# Reviewing a minibinder for an HPt domain-containing protein

A glycine, with no side chain to cover it, left a bare patch of helix at the site on this target, an HPt domain-containing protein from Desulfobacterales. Nearby lay methionines, leucines and many acidic residues. The starting binder was a two-helix design of 64 residues. However believable they seem, all structures and binding outcomes here were computed, not measured.

Target sequence: MKDAIYGRKMMADISMLDMEIIQETLDDGGPELLEEMKDMLDEEYAEQIESLKQAAEQSDSATISEIAHKFKGECVSLGFTALSEKCEEIEIKGKNNDLSDIGSLLGQMKNIYEQSISEIKDFVSAA

Starting binder: MSEEEEEEERERKLKILEILFNFLGVLVDNLIDAIKKGASEEKIEKAKKKVEKVIKLIERVERQ

This is the structural model for those sequences.
């Protein structure tokens, strides 16, 4: 009971996923397909976060913007809405050559990613 | 399998393929952009492999 209440409150405050895409994937493709799409994004995230960290260490704002732009598109198409919005924020910072907050933004991206994956796992386990 | 069950399965498959083809389109656009900007051969090869992974997933869905 208490865990379900906290879960619903958290989801109502922060929208992590495009539930139309995620629900359609689960309903029409089954939990196995949703798990495979999650796994593809896991691989992409692991590559992109490492590349973003390396570019940030080099203060390479153009590369940061390019990586964030491409990852944003992937997130949108798979229904990872909150992650795509963070990618857009990082992309804009890179375009403006404003890296003062880049470490904080990458940390926020990681938290959003982890929450998004947790939500996907909940949907898969309910199926 | 009834005729209605076959049509429903085909409609489900079509909806999933639409999602996967949209994702594929994004990955292809990224590959084309990398080529236009003169990205390294390594960067282009990585982009190609992402496209290949999604194509294989689409093929599996079509066979089911």
């Amino acid at each position: 009971m208490k865990d379900a209440i906290y879960g619903r409150k958290m989801m109502a405050d922060i929208s992590m996923l495009d539930m139309e895409i995620i629900q359609e994937t689960l309903d029409d493709g089954g939990p196995e397909l949703l798990e495979e799409m999650k796994d593809m994004l896991d691989e992409e995230y692991a590559e992109q976060i490492e590349s973003l960290k390396q570019a940030a260490e080099q203060s390479d704002s153009a590369t940061i913007s390019e990586i964030a732009h491409k990852f944003k598109g992937e997130c949108v198409s798979l229904g990872f809405t909150a992650l795509s919005e963070k990618c857009e924020e990082i992309e804009i910072k890179g375009k403006n050559n404003d890296l003062s907050d880049i470490g904080s933004l990458l940390g926020q991206m990681k938290n959003i990613y982890e929450q998004s994956i947790s939500e996907i796992k909940d949907f898969v386990s309910a199926a | 399998m009834s005729e209605e069950e076959e049509e429903e399965e085909r409609e489900r498959k079509l909806k999933i393929l639409e999602i996967l083809f949209n994702f594929l389109g994004v990955l292809v656009d990224n590959l084309i952009d990398a080529i236009k900007k003169g990205a390294s051969e390594e960067k282009i090869e990585k982009a190609k492999k992402k496209v290949e992974k999604v194509i294989k997933l689409i093929e599996r869905v079509e066979r089911q």

## Step 1: Positions 12 and 19

Swapping arginine 12 to tyrosine and isoleucine 19 to methionine scored below the starting design. Binder Arg12 had rested against target Asp28, and binder Ile19 against target Ile21. Losing a positive charge beside an acid may have hurt, but the variant could not be placed reliably.

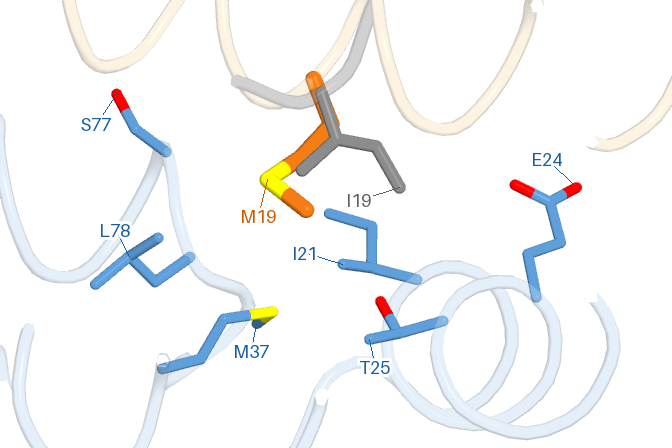
Isoleucine 19 to methionine, with the old side chain gray, the new one orange, and target residues including Ile21 and Glu24 blue. Each close-up shows one of several predicted models, with close polar atoms joined by dashes; only those that persist from model to model count as bonds in the text.

## Step 2: Positions 22 and 53

Asparagine 22 to tyrosine, with lysine 53 to leucine, scored far below the start. Binder Asn22 had only grazed target Ser77, while binder Lys53 had formed a salt bridge with target Glu43. With no dependable model of the new complex, the cause remained unclear.

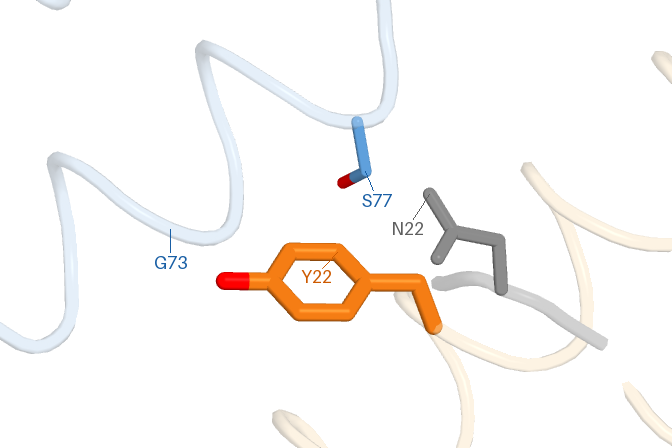
Asparagine 22 to tyrosine, beside target Gly73 and Ser77.

## Step 3: Positions 27 and 34

With leucine 27 to threonine and alanine 34 to leucine, the design scored below the start. Binder Leu27 had packed against target Glu74, which the shorter threonine hardly reached. Binder Ala34 had brushed target Lys70, whereas leucine found no lasting partner. Thinner packing could explain the drop.

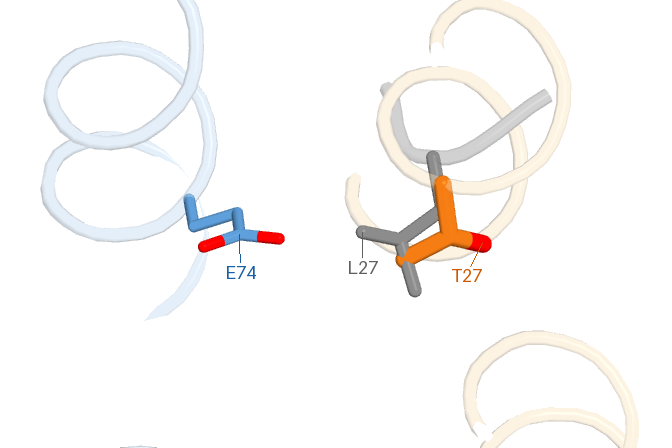
Leucine 27 to threonine, beside target Glu74.

## Step 4: Positions 26, 33 and 57

Valine 26 to glutamine, aspartate 33 to tryptophan and leucine 57 to tyrosine together scored below the start. The valine had covered target Gly73 and Glu74, the aspartate had skimmed target Lys70, and the leucine had met target Leu33 and Met40. All the replacements were larger, but their placement was too uncertain to show crowding.

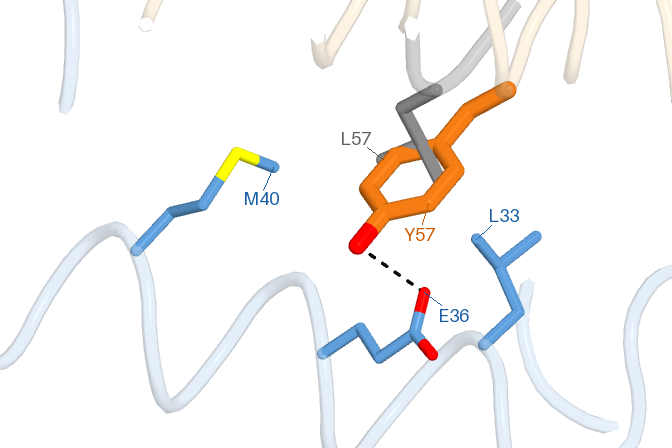
Leucine 57 to tyrosine, near target Leu33, Glu36 and Met40.

## Step 5: Positions 22 and 53

Pairing asparagine 22 to leucine with lysine 53 to histidine scored below the start. Binder position 22 remained only lightly in touch with target Ser77. Binder His53 exchanged the salt bridge to target Glu43 for a hydrogen bond to Glu36 and packing on Met40. New contacts did not guarantee a better design.

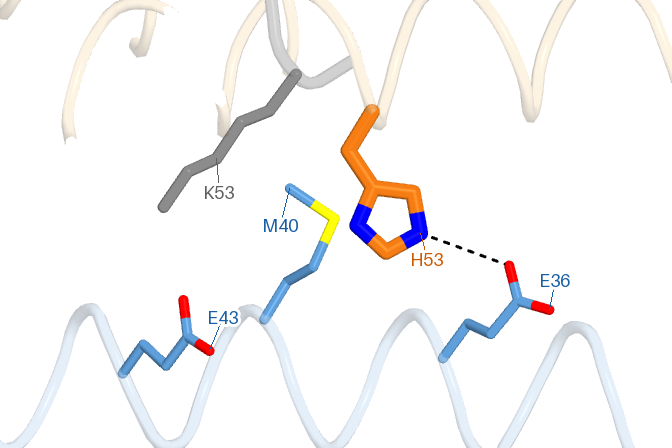
Lysine 53 to histidine, near target Glu36, Met40 and Glu43.

## Step 6: Positions 19, 26 and 53

The combination of isoleucine 19 to tyrosine, valine 26 to phenylalanine and lysine 53 to glutamate scored far above the start and became the current lead. Binder Tyr19 kept the packing on target Ile21 and added a hydrogen bond to Glu24, which an isoleucine side chain cannot make. Binder Phe26 lay over target Gly73 and Glu74, where glycine plausibly left room for a flat ring.

Binder Glu53, however, replaced a salt bridge with a like charge beside target Glu43, so that bridge was dispensable in this combination. Elsewhere, binder Phe23 and Leu27 gained packing on target Glu44, while Phe23 lost target Ser77 and binder Asn30 lost target Lys70. The aromatic swaps may have outweighed a repulsion, though none was tested alone.

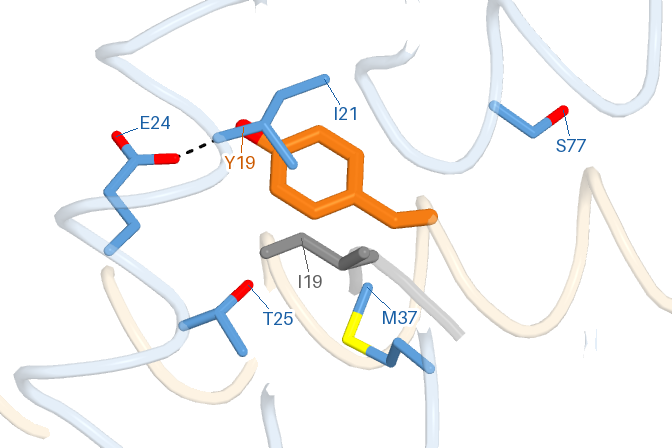
Isoleucine 19 to tyrosine, near target Ile21, Glu24 and Thr25.

## Step 7: Position 26

On its own, phenylalanine 26 to threonine scored far below the current lead. Binder Thr26 still met target Glu74 but no longer Gly73, and new packing of binder Leu20 on target Met37 did not compensate. A small polar side chain may have suited this patch poorly.

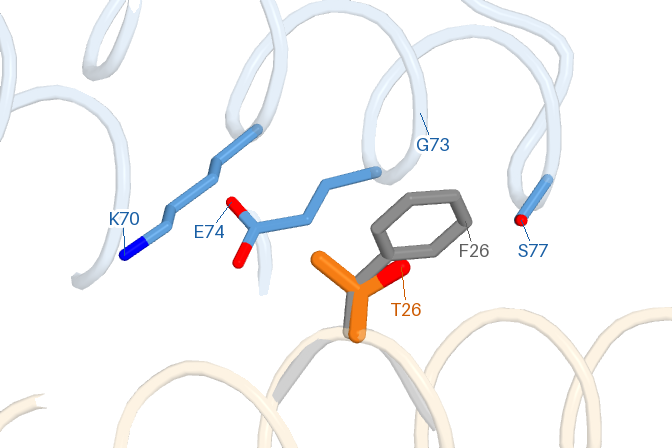
Phenylalanine 26 to threonine, facing target Lys70, Gly73, Glu74 and Ser77.

## Step 8: Positions 13 and 57

Lysine 13 to arginine plus leucine 57 to valine scored above the current lead, and both swaps were carried forward. Binder Lys13 had scarcely reached target Asp28, whereas arginine, with its broad charged tip, formed a salt bridge there. Binder Gln64 also gained a hydrogen bond to that aspartate. Binder Val57 drew back from target Leu33, Glu36 and Met40. The salt bridge seemed the likelier benefit, but the swaps were not separated.

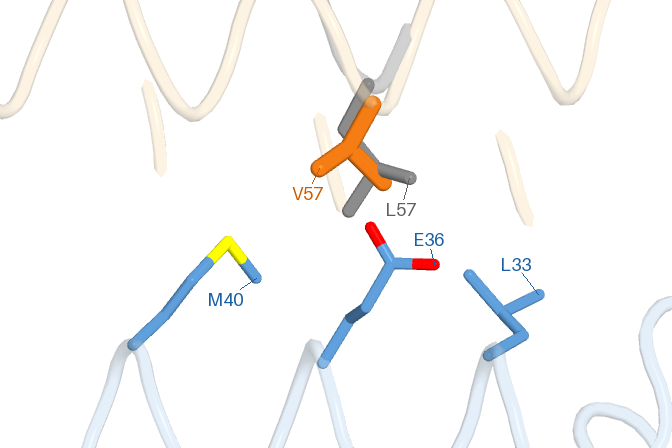
Leucine 57 to valine, near target Leu33, Glu36 and Met40.

## Step 9: Positions 15 and 23

Changing lysine 15 to arginine and phenylalanine 23 to glutamate put the score far below the current lead. Binder Arg15 preserved the salt bridge to target Glu24 and added packing. Binder Phe23 had nestled among target Met40, Glu44, Glu74 and Leu78. Glutamate kept only the latter pair and brought its negative charge close to Glu74, which also lost its hydrogen bond from binder Asn30. Repulsion and lost nonpolar packing probably both contributed.

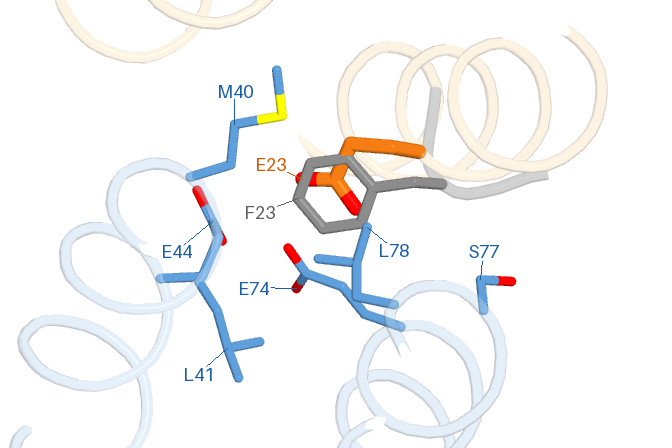
Phenylalanine 23 to glutamate, among target Met40, Glu44, Glu74 and Leu78.

## Step 10: Positions 23, 33 and 43

A variant carrying phenylalanine 23 to aspartate, aspartate 33 to glutamate and lysine 43 to asparagine scored far below the current lead. It had no trustworthy bound arrangement. Binder Asp33 had bridged to target Lys70 while sitting near Glu66, and binder Lys43 had lacked a stable partner. Replacing the ring with an acid was again the main suspect.

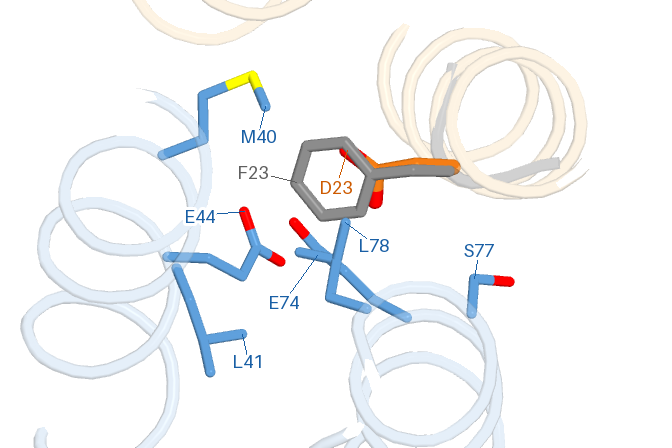
Phenylalanine 23 to aspartate, among target Met40, Glu44, Glu74 and Leu78.

## Step 11: Positions 16 and 27

Isoleucine 16 to lysine, alongside leucine 27 to arginine, scored far below the current lead. The isoleucine had packed against target Glu24, Thr25 and Asp28, and the leucine against target Glu44. The new contacts were uncertain, but acidic neighbours evidently did not ensure that positive charges could replace nonpolar packing.

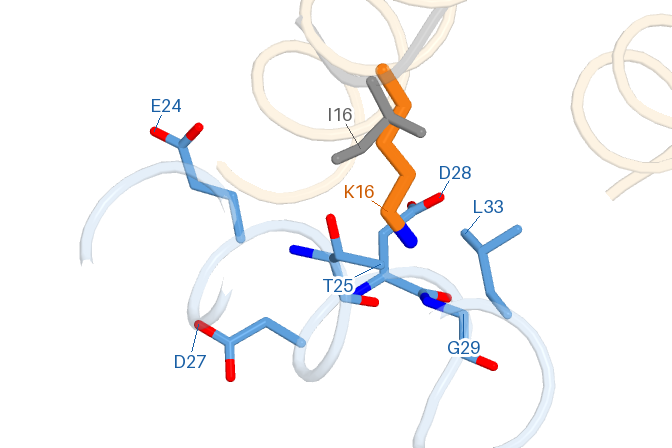
Isoleucine 16 to lysine, overlaid on the earlier design's pose near target Glu24, Thr25 and Asp28.

## Step 12: Positions 15, 26 and 33

Together, lysine 15 to arginine, phenylalanine 26 to proline and aspartate 33 to glutamate scored about level with the current lead and were not kept. Binder Arg15 held its bridge to target Glu24, while binder Pro26 touched target Glu74 without Gly73. The salt bridges to target Lys70 and Glu66 disappeared, as did the hydrogen bond to Glu74. In return, binder Leu20 met target Met37, and the backbone of binder Phe23 hydrogen-bonded to target Ser77.

Proline usually strains a helix, and the contacts did not readily explain this tolerance. Since threonine had also lost Gly73, that loss alone seemed insufficient to account for step 7.

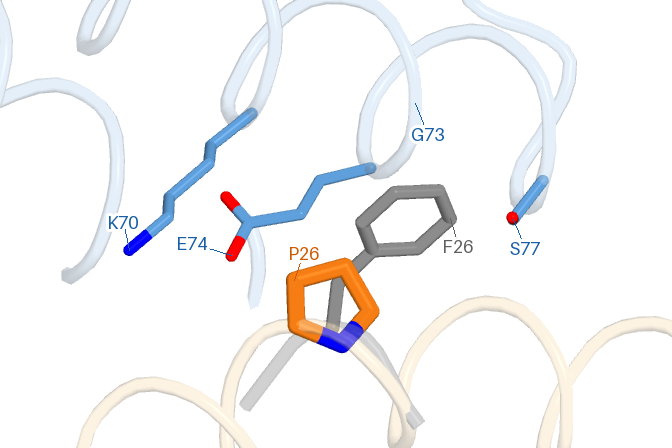
Phenylalanine 26 to proline, facing target Gly73, Glu74 and Ser77.

## Step 13: Position 16

The single swap of isoleucine 16 to valine scored above the current lead and was adopted. Binder Val16 kept target Glu24 and Asp28 but released Thr25. Meanwhile, binder Tyr19 gained packing on target Glu24, and binder Leu20 on target Met37. Trimming one carbon may have let the neighbouring side chains settle closer.

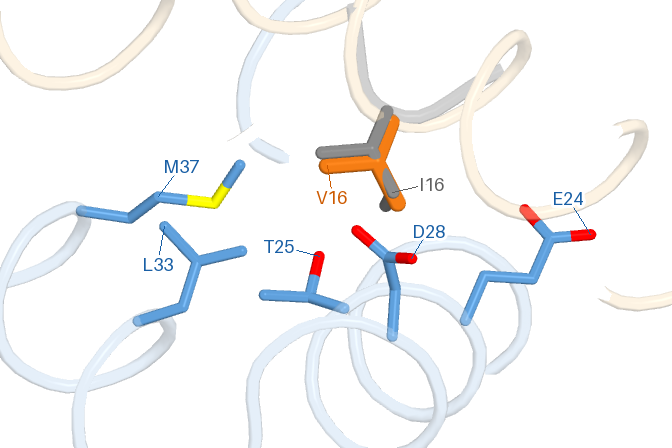
Isoleucine 16 to valine, near target Glu24, Thr25, Asp28 and Met37.

## Step 14: Position 9

Glutamate 9 to lysine scored roughly even with the current lead, which stayed in place. Binder Glu9 had only skirted target Asp28, and lysine made no persistent contact. The position was probably too peripheral for its charge to matter.

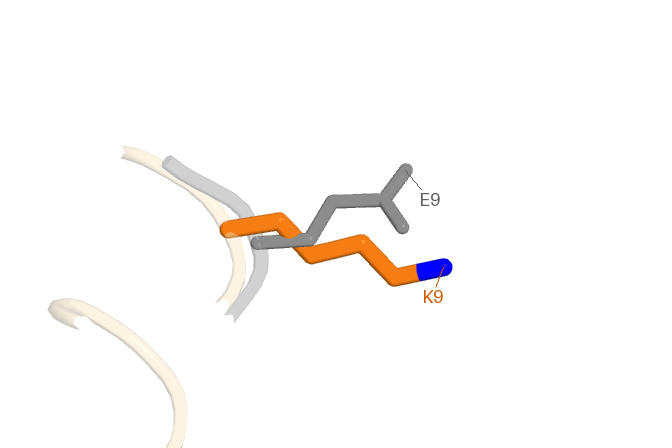
Glutamate 9 to lysine, with no target residue near enough to be drawn.

## Step 15: Positions 23 and 60

After swapping phenylalanine 23 to valine and arginine 60 to histidine, the design scored far below the current lead. No convincing complex emerged. Valine was probably too small to span target Met40 and Leu78 as the ring had, although removing binder Arg60, the salt-bridge partner of target Glu36, may also have mattered.

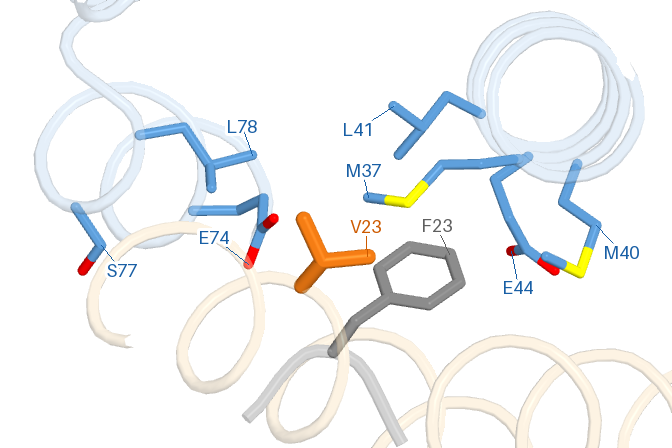
Phenylalanine 23 to valine, among target Met40, Glu44, Glu74 and Leu78.

## Step 16: Position 23

Phenylalanine 23 to arginine, made alone, scored far below the current lead. The variant could not be positioned with confidence. Although target Glu44 and Glu74 offered opposite charges, the pocket they shared with Met40 and Leu78 appeared to prefer a nonpolar ring.

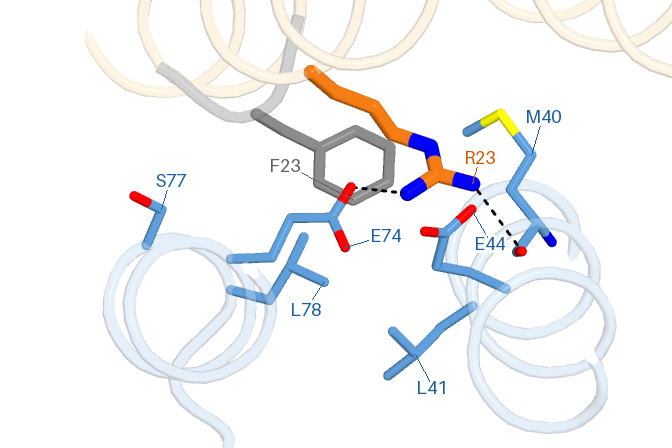
Phenylalanine 23 to arginine, among target Met40, Glu44, Glu74 and Leu78.

## The resulting design

The best design came from step 13 and scored far above the start. It carried Arg13, Val16, Tyr19, Phe26, Glu53 and Val57.

Final binder: MSEEEEEEERERRLKVLEYLFNFLGFLVDNLIDAIKKGASEEKIEKAKKKVEEVIKVIERVERQ

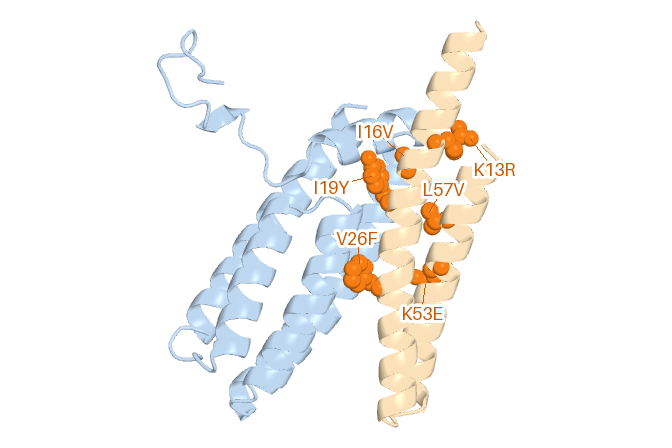
The whole final complex, with the target pale blue, the binder pale orange and side chains that differ from the start as orange spheres.

## What the target wanted

The predictions favored a nonpolar face on the binder's first helix, centred on Phe23 against target Met40 and Leu78. On that face they favored a compact valine at 16 and, as part of one combination, a hydrogen-bonding tyrosine at 19 and phenylalanine at 26, though proline at 26 was tolerated alongside other swaps. Binder Leu20 and Leu27 added packing.

Around this core, the favored design paired binder Arg13, Lys15, Lys37, Lys50 and Arg60 with target acids, and binder Asp33 with target Lys70, although none of these pairs was tested alone. The predictions argued against replacing binder Phe23, placing threonine at 26, or putting positive charges at 16 and 27 together. Despite the target's acidity, predicted binding was best with charges at the rim and nonpolar side chains in the middle.